The starting design is a nanobody that sits across the β-strands of its target, a DUF4252 domain-containing protein from Prevotellaceae. Its CDR1 lies over the strands, CDR2 reaches toward adjoining helices, and CDR3 meets the strands and a neighbouring loop.

Target sequence: MLTMLPIWGCAQAQQGLNVGALFDGKVVTKAQMRDAEVVEVKVKGRALSKYNLDFYRSYGFQATPEQKAKVDEMVERDRQNAVSSETTRKDGGTTVILTMTPDGPVNRFLCYIAKHNGKRTTLNVVYMEGRVRNIGELRRLIK

Starting nanobody: DVQLQASGGGSVQAGGSLRLSCVASQNVFSNGYVGWYRQVPGSQRERVALIHNQITAYAGSVEGRFTISRDNAKNSIYLQMNNLKPEDSAVYYCRALSSGNYWGQGTQVTVSS

Computed backbone of the complex, before any changes:
Amino acid sequence: MLTMLPIWGCAQAQQGLNVGALFDGKVVTKAQMRDAEVVEVKVKGRALSKYNLDFYRSYGFQATPEQKAKVDEMVERDRQNAVSSETTRKDGGTTVILTMTPDGPVNRFLCYIAKHNGKRTTLNVVYMEGRVRNIGELRRLIK
Amino acid sequence: DVQLQASGGGSVQAGGSLRLSCVASQNVFSNGYVGWYRQVPGSQRERVALIHNQITAYAGSVEGRFTISRDNAKNSIYLQMNNLKPEDSAVYYCRALSSGNYWGQGTQVTVSS
């Protein structure tokens, strides 16, 4: 039986990123994931070729204020190490887009979207890497 | 208040096809996570097919046989299910996770051998 533990390559794919802890289950516990509140998408290979990406990973969930505070801190730490950042605040939400330091020919991007829904905020954290040149080429993909 | 209405389930023999539809009362499928889950009595809901930012992902057991699609003009998503197998029998639920977390009430699919 192959049991996937947090040491599985998530941290490797998001090398040096603080938000890696979210993907590793350090914000939403395993028991909380069983309520089907967390949604993850992880794709690599040919499905991404039209976006010039090699890897796409997203993690979405309905966050409590405490969970949101943790993710905000992780994103802020990654922003401090980003090449550039864009923050848009408007009705019901915030979008942060970070361009991270490239890894050789591989460009890396982080998108953090927080949308309010009454007591909770829906958080989406998206990590992307590949030959895509900049976030502008990805705007049709990221909504 | 947002409602998701799933339909298109039914009984079919193995090897057959069905197309599920899910209509939302508001525009909730345009962004965020949208998709289909299924549940067999006594088991947890499992992911079947998802769309996020135009990227699709499928459970390994249905890849190549099922296709998710979205029609934002009709506030609808669909699941085309081909080459159905008895193990695909379940209640299928549509879901949208955007600013809110919304589930349809389910539609039964029964595949007989």

All structures and outcomes here come from computer prediction, and none has been confirmed by experiment. Residues are numbered sequentially along each chain, not by an antibody scheme. Each candidate makes its substitutions in the nanobody, starting from the best design so far, and is compared with that design.

## Candidate 1: His52Val + Gly100Ser

His52 in CDR2 hydrogen-bonds to target Tyr56 and Ser58, while Gly100 in CDR3 only grazes target Gln62, Asn117 and Thr122. Predicted binding is reduced. Val52 rests against target Val41 and Ser100 bonds to Asn117, but the histidine's bonds vanish and binder Ile55 leaves target Leu48. Losing the histidine is the likelier cause, though it is not tested alone.

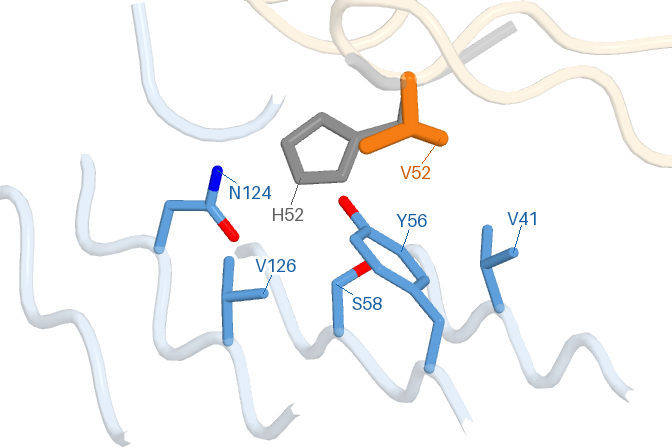
His52Val, with the old side chain gray, the new one orange, and target residues including Val41, Tyr56 and Ser58 blue. These views use one predicted model apiece and draw its polar contacts as dashes; the text goes by what most predictions agree on, which may be fewer bonds.

## Candidate 2: Gly100Thr

Gly100, in glancing contact with target Gln62, Asn117 and Thr122, now changes alone. The candidate ranks about the same. Thr100 hydrogen-bonds to Asn117, but binder Asn31 and Asn101 lose contacts with target Lys115 and Gln62, respectively, perhaps offsetting the gain.

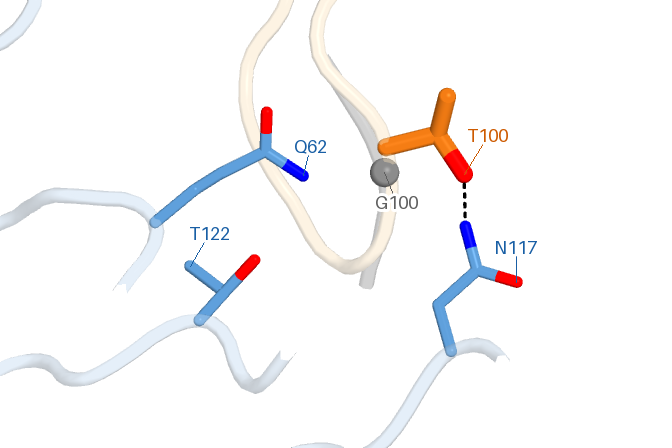
Gly100Thr beside target Gln62, Asn117 and Thr122.

## Candidate 3: Arg95Asn

Arg95 in CDR3 donates a hydrogen bond to the backbone of target Ala36, in a loop. With asparagine, predicted binding is essentially unchanged. The shorter side chain finds no lasting partner, suggesting that the arginine's bond contributes little.

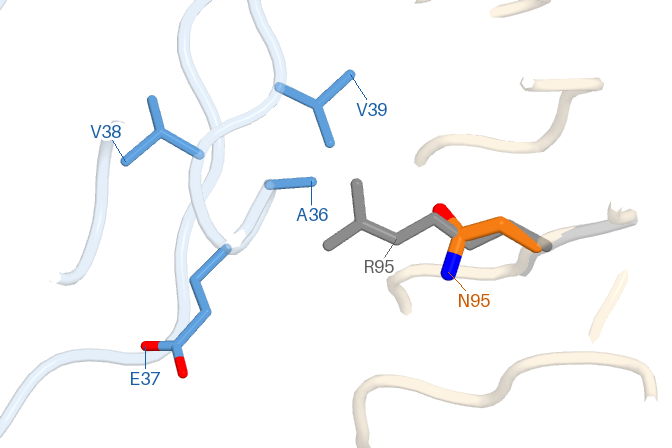
Arg95Asn near target Ala36, Glu37, Val38 and Val39.

## Candidate 4: His52Trp + Asn53Tyr

Both original CDR2 residues hydrogen-bond to target Tyr56. His52 also bonds to target Ser58, and Asn53 lies against target Leu141 and Ile142. This pair ranks far worse. The model cannot place the nanobody reliably, so no new contacts can be read. One or both larger rings may overcrowd the site.

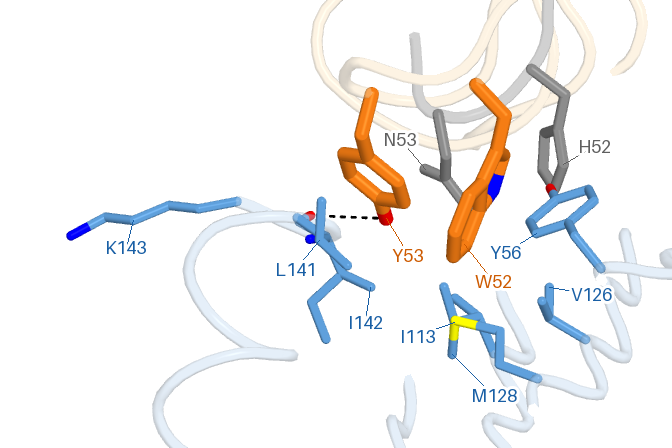
His52Trp + Asn53Tyr with target residues including Tyr56, Leu141 and Ile142.

## Candidate 5: Arg95Phe

An aromatic ring replaces the arginine that bonds to target Ala36. The substitution is predicted to improve binding and is carried forward. Phe95 packs against target Val39, and binder Tyr37, His52 and Leu97 gain contacts with target Ala36, Val41 and Gly60, respectively, though some contacts elsewhere lapse. Since asparagine here made little difference, the benefit probably comes from covering the nonpolar valine rather than from removing the charge.

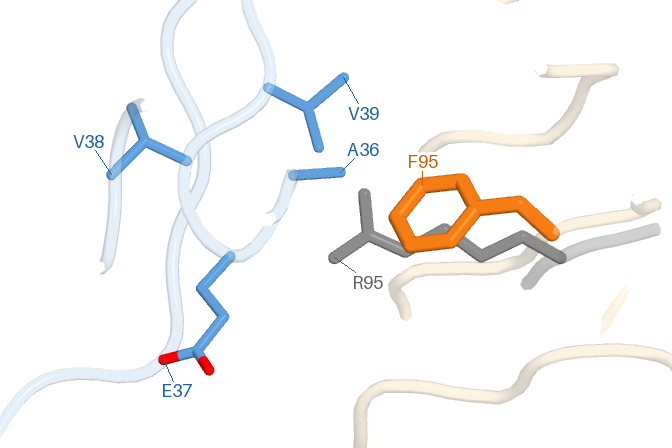
Arg95Phe alongside the target segment from Ala36 to Val39.

## Candidate 6: Tyr33Asp

Tyr33 in CDR1 covers target Val39, Val41, Ser58, Gly60 and Asn124, hydrogen-bonding to Ser58, Asn124 and the target backbone at Tyr59 and Gly60. Predicted binding is greatly reduced. Asp33 keeps only the Val39 contact. A short, charged side chain probably leaves this surface unfilled and is costly to bury beside valines.

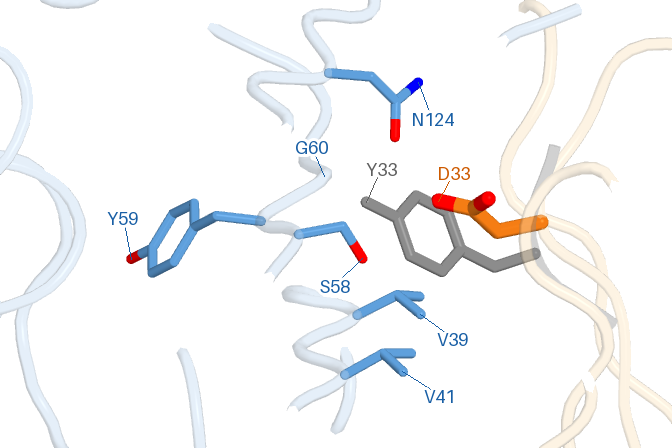
Tyr33Asp facing target Val39, Val41, Ser58, Gly60 and Asn124.

## Candidate 7: Leu50His + Phe95Ile

Leu50 in CDR2 touches target Val39 and Val41, and Phe95 shares Val39. By the model, this candidate is much less likely to bind, and its position on the target is uncertain. A polar histidine beside the valines, the loss of the phenyl ring, or both could spoil the hydrophobic packing.

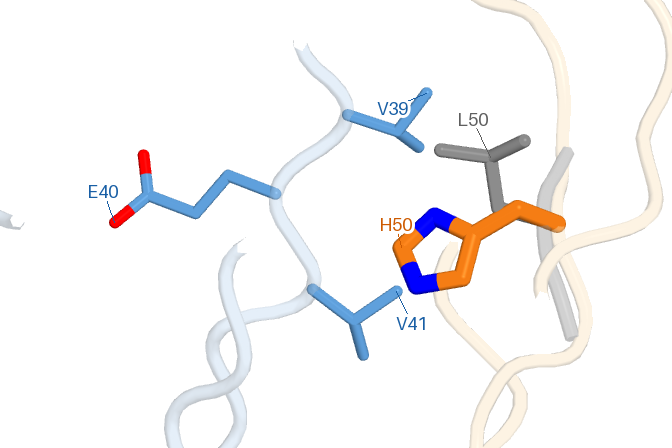
Leu50His, laid onto the earlier design's pose, near target Val39, Glu40 and Val41.

## Candidate 8: Leu97Phe + Ser98Ala

In CDR3, Leu97 lies against target Val39, Gly60, Phe61 and Thr122, while the backbone of Ser98 bonds to that threonine. The pair is superior by the score, and both substitutions join Phe95 in the best design so far. Phe97 keeps the leucine's partners and adds target Gln62, whereas Ala98 makes only faint contact. Binder Tyr33, Gln54 and Ile55 also gain contacts. The broader ring plausibly covers the strands better, but the two effects cannot be separated.

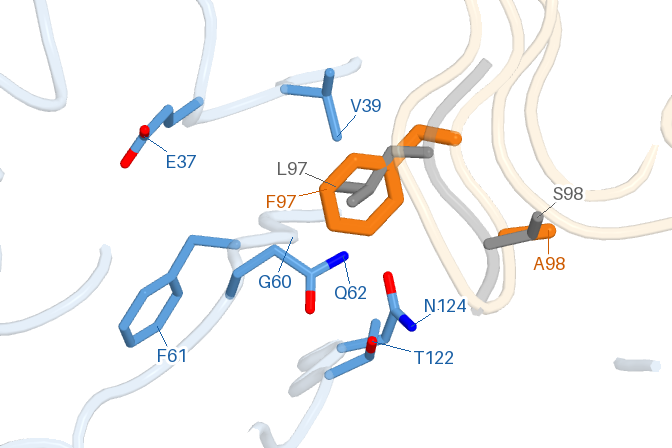
Leu97Phe + Ser98Ala with target Val39, Gly60, Phe61, Gln62 and Thr122.

## Candidate 9: Ile55Phe + Ala59Val

Ile55 in CDR2 nestles among target Val41, Val43, Leu48, Tyr51, Tyr56 and Leu141, while binder Ala59 has no consistent partner. The ranking hardly moves. Phe55 loses the valines but keeps the rest, and Val59 stays unengaged. This hydrophobic pocket seems to accept another nonpolar shape without rewarding it.

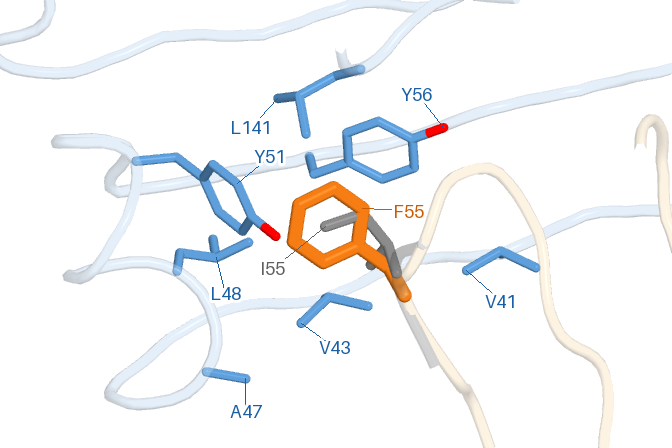
Ile55Phe among target Val41, Val43, Leu48, Tyr51, Tyr56 and Leu141.

## Candidate 10: Asn31Asp

Asn31 in CDR1 just brushes target Lys143. Predicted binding stays about level. Despite its complementary charge, Asp31 forms no persistent contact, possibly because the lysine, at the chain's end, is mobile and exposed to water.

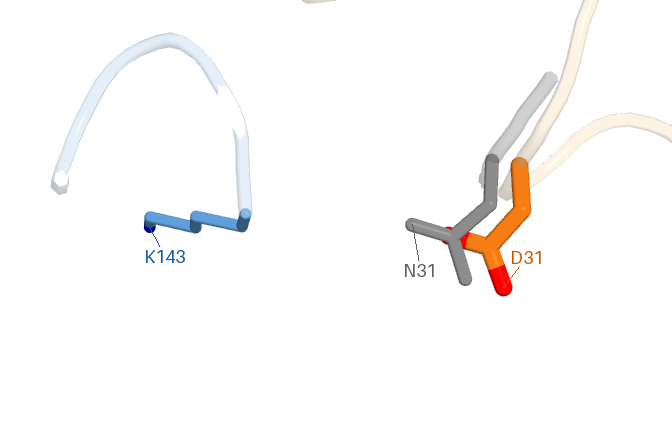
Asn31Asp and target Lys143.

## Candidate 11: Gly100Ser

Gly100 sits just within reach of target Gln62 and Asn117. Serine leaves predicted binding much as it was. It hydrogen-bonds to Asn117, and the backbone of binder Ser99 gains bonds to target Gln62 and Thr122, while binder Tyr33 and Ile55 shed some packing. As with threonine, gains and losses may cancel. This adds to the suspicion that His52Val caused the setback in candidate 1.

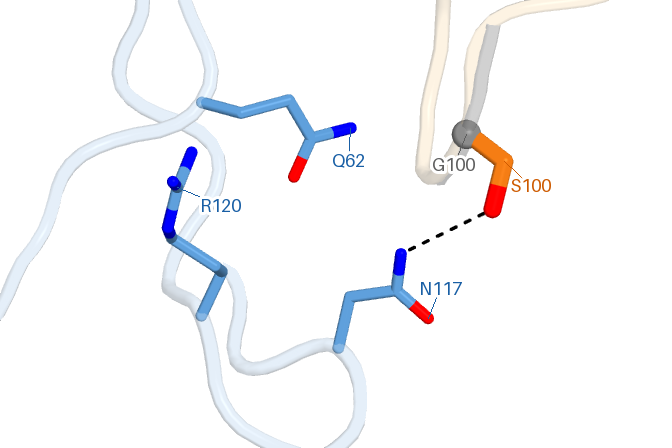
Gly100Ser near target Gln62, Asn117 and Arg120.

## Candidate 12: Tyr33Trp + Ile55Tyr

Tyr33 spans the target strands bearing Val39 and Ser58, and Ile55 fills the pocket around target Leu48. Enlarging both is predicted to impair binding severely. No dependable arrangement of the complex emerges. Tryptophan may be too bulky, or the new tyrosine's hydroxyl may be ill-suited to the pocket.

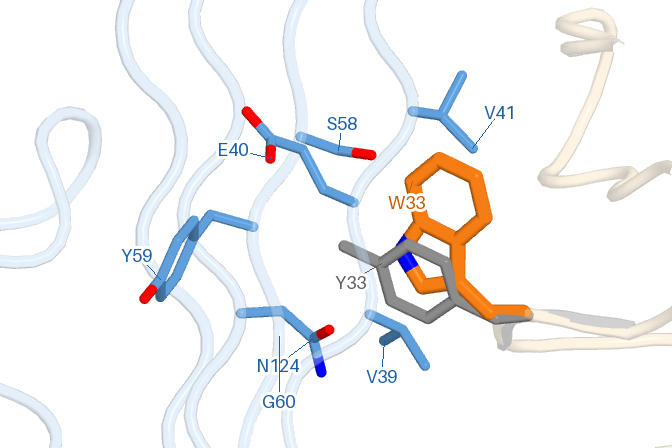
Tyr33Trp, overlaid on the earlier design's pose, with target Val39, Val41, Ser58 and Asn124.

## Candidate 13: Tyr58Leu + Ser99Asp

Binder Tyr58 in CDR2 makes no sustained contact, and Ser99 in CDR3 bonds through its backbone to target Asn117. The result is about equal by the score. Leu58 is likewise uninvolved, and Asp99 preserves the bond, presumably because a backbone interaction asks little of the side chain.

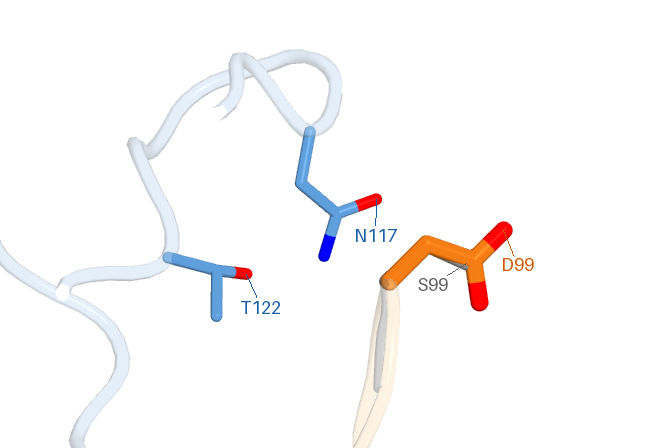
Ser99Asp beside target Asn117 and Thr122.

## Candidate 14: Tyr33Phe + Thr56Ile

Tyr33 combines ring packing with hydrogen bonds to target Ser58, Tyr59, Gly60 and Asn124, while Thr56 in CDR2 skims target Val43. Predicted binding is improved, and both substitutions are kept. Phe33 gives up those bonds but packs against all of the tyrosine's partners, and Ile56 still only skims Val43. The ring thus appears to matter more than the hydroxyl, whose bonds may not repay the cost of leaving water. Neither substitution can be credited alone.

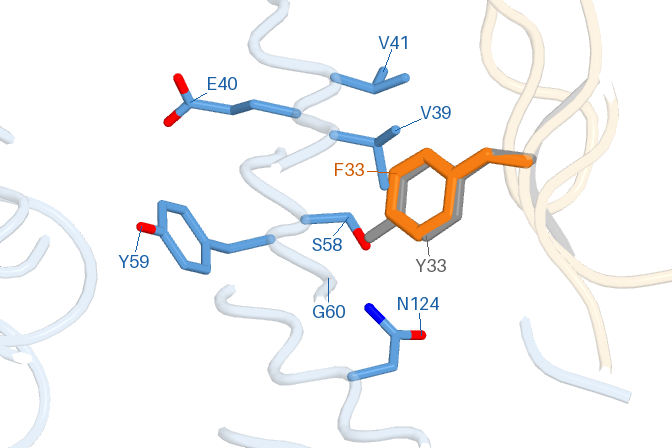
Tyr33Phe over target Val39 to Val41, Ser58 to Gly60, and Asn124.

## Candidate 15: Phe33Tyr + Ile55Gln

Phe33, lying over target Val39, Val41 and Gly60, regains its hydroxyl, and Ile55, beside target Leu48 and Leu141, becomes polar. The candidate is far inferior by the score, with no trustworthy placement on the target. Because earlier designs accommodate Tyr33, the likelier cause is glutamine's amide in a hydrophobic pocket.

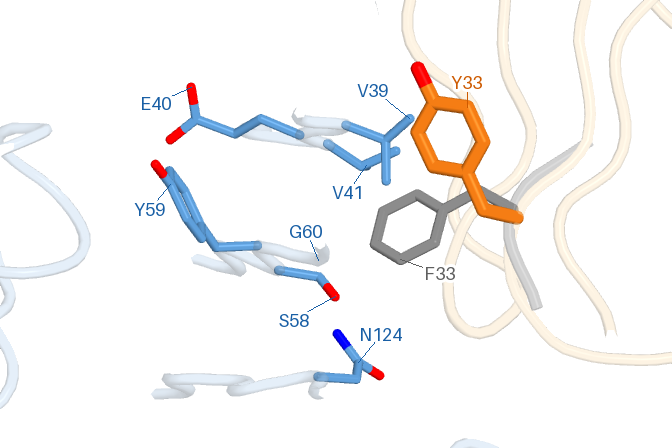
Phe33Tyr, superimposed on the earlier design's pose, with target Val39, Ser58, Gly60 and Asn124.

## What the predictions favor

The best design overall is candidate 14, carrying Tyr33Phe + Thr56Ile + Arg95Phe + Leu97Phe + Ser98Ala. It ranks far better than the start, and its interface is confidently predicted.

Final nanobody: DVQLQASGGGSVQAGGSLRLSCVASQNVFSNGFVGWYRQVPGSQRERVALIHNQIIAYAGSVEGRFTISRDNAKNSIYLQMNNLKPEDSAVYYCFAFASGNYWGQGTQVTVSS

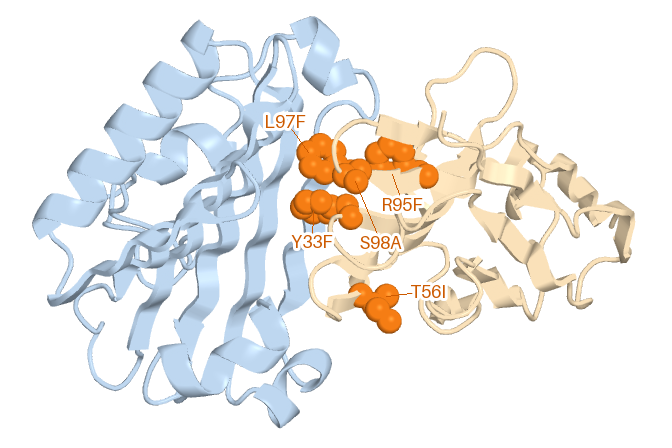
The final complex, with the target pale blue, the nanobody pale orange, and side chains that differ from the start as orange spheres.

The predictions favor nonpolar rings over the target's strands. Phenylalanines at binder positions 33, 95 and 97 all converge on target Val39, although only Phe95 shows its benefit as a lone substitution. Binder position 55 appears to need a hydrophobic side chain for the pocket lined by target Leu48, Tyr51, Tyr56 and Leu141, where isoleucine serves and phenylalanine is tolerated. Nearby, binder His52 and Asn53 are best retained for their hydrogen bonds around target Tyr56.

The predictions disfavor aspartate at binder position 33. Judging from paired substitutions, they also warn against polar residues at 50 or 55 and against bulkier rings at 33, 52 or 53. Extra hydrogen bonds from position 100, and the changes tried at 31, 58, 59 and 99, offer little. In the model, this target mainly wants close hydrophobic cover of its strands, with the neighbouring CDR2 hydrogen bonds left intact.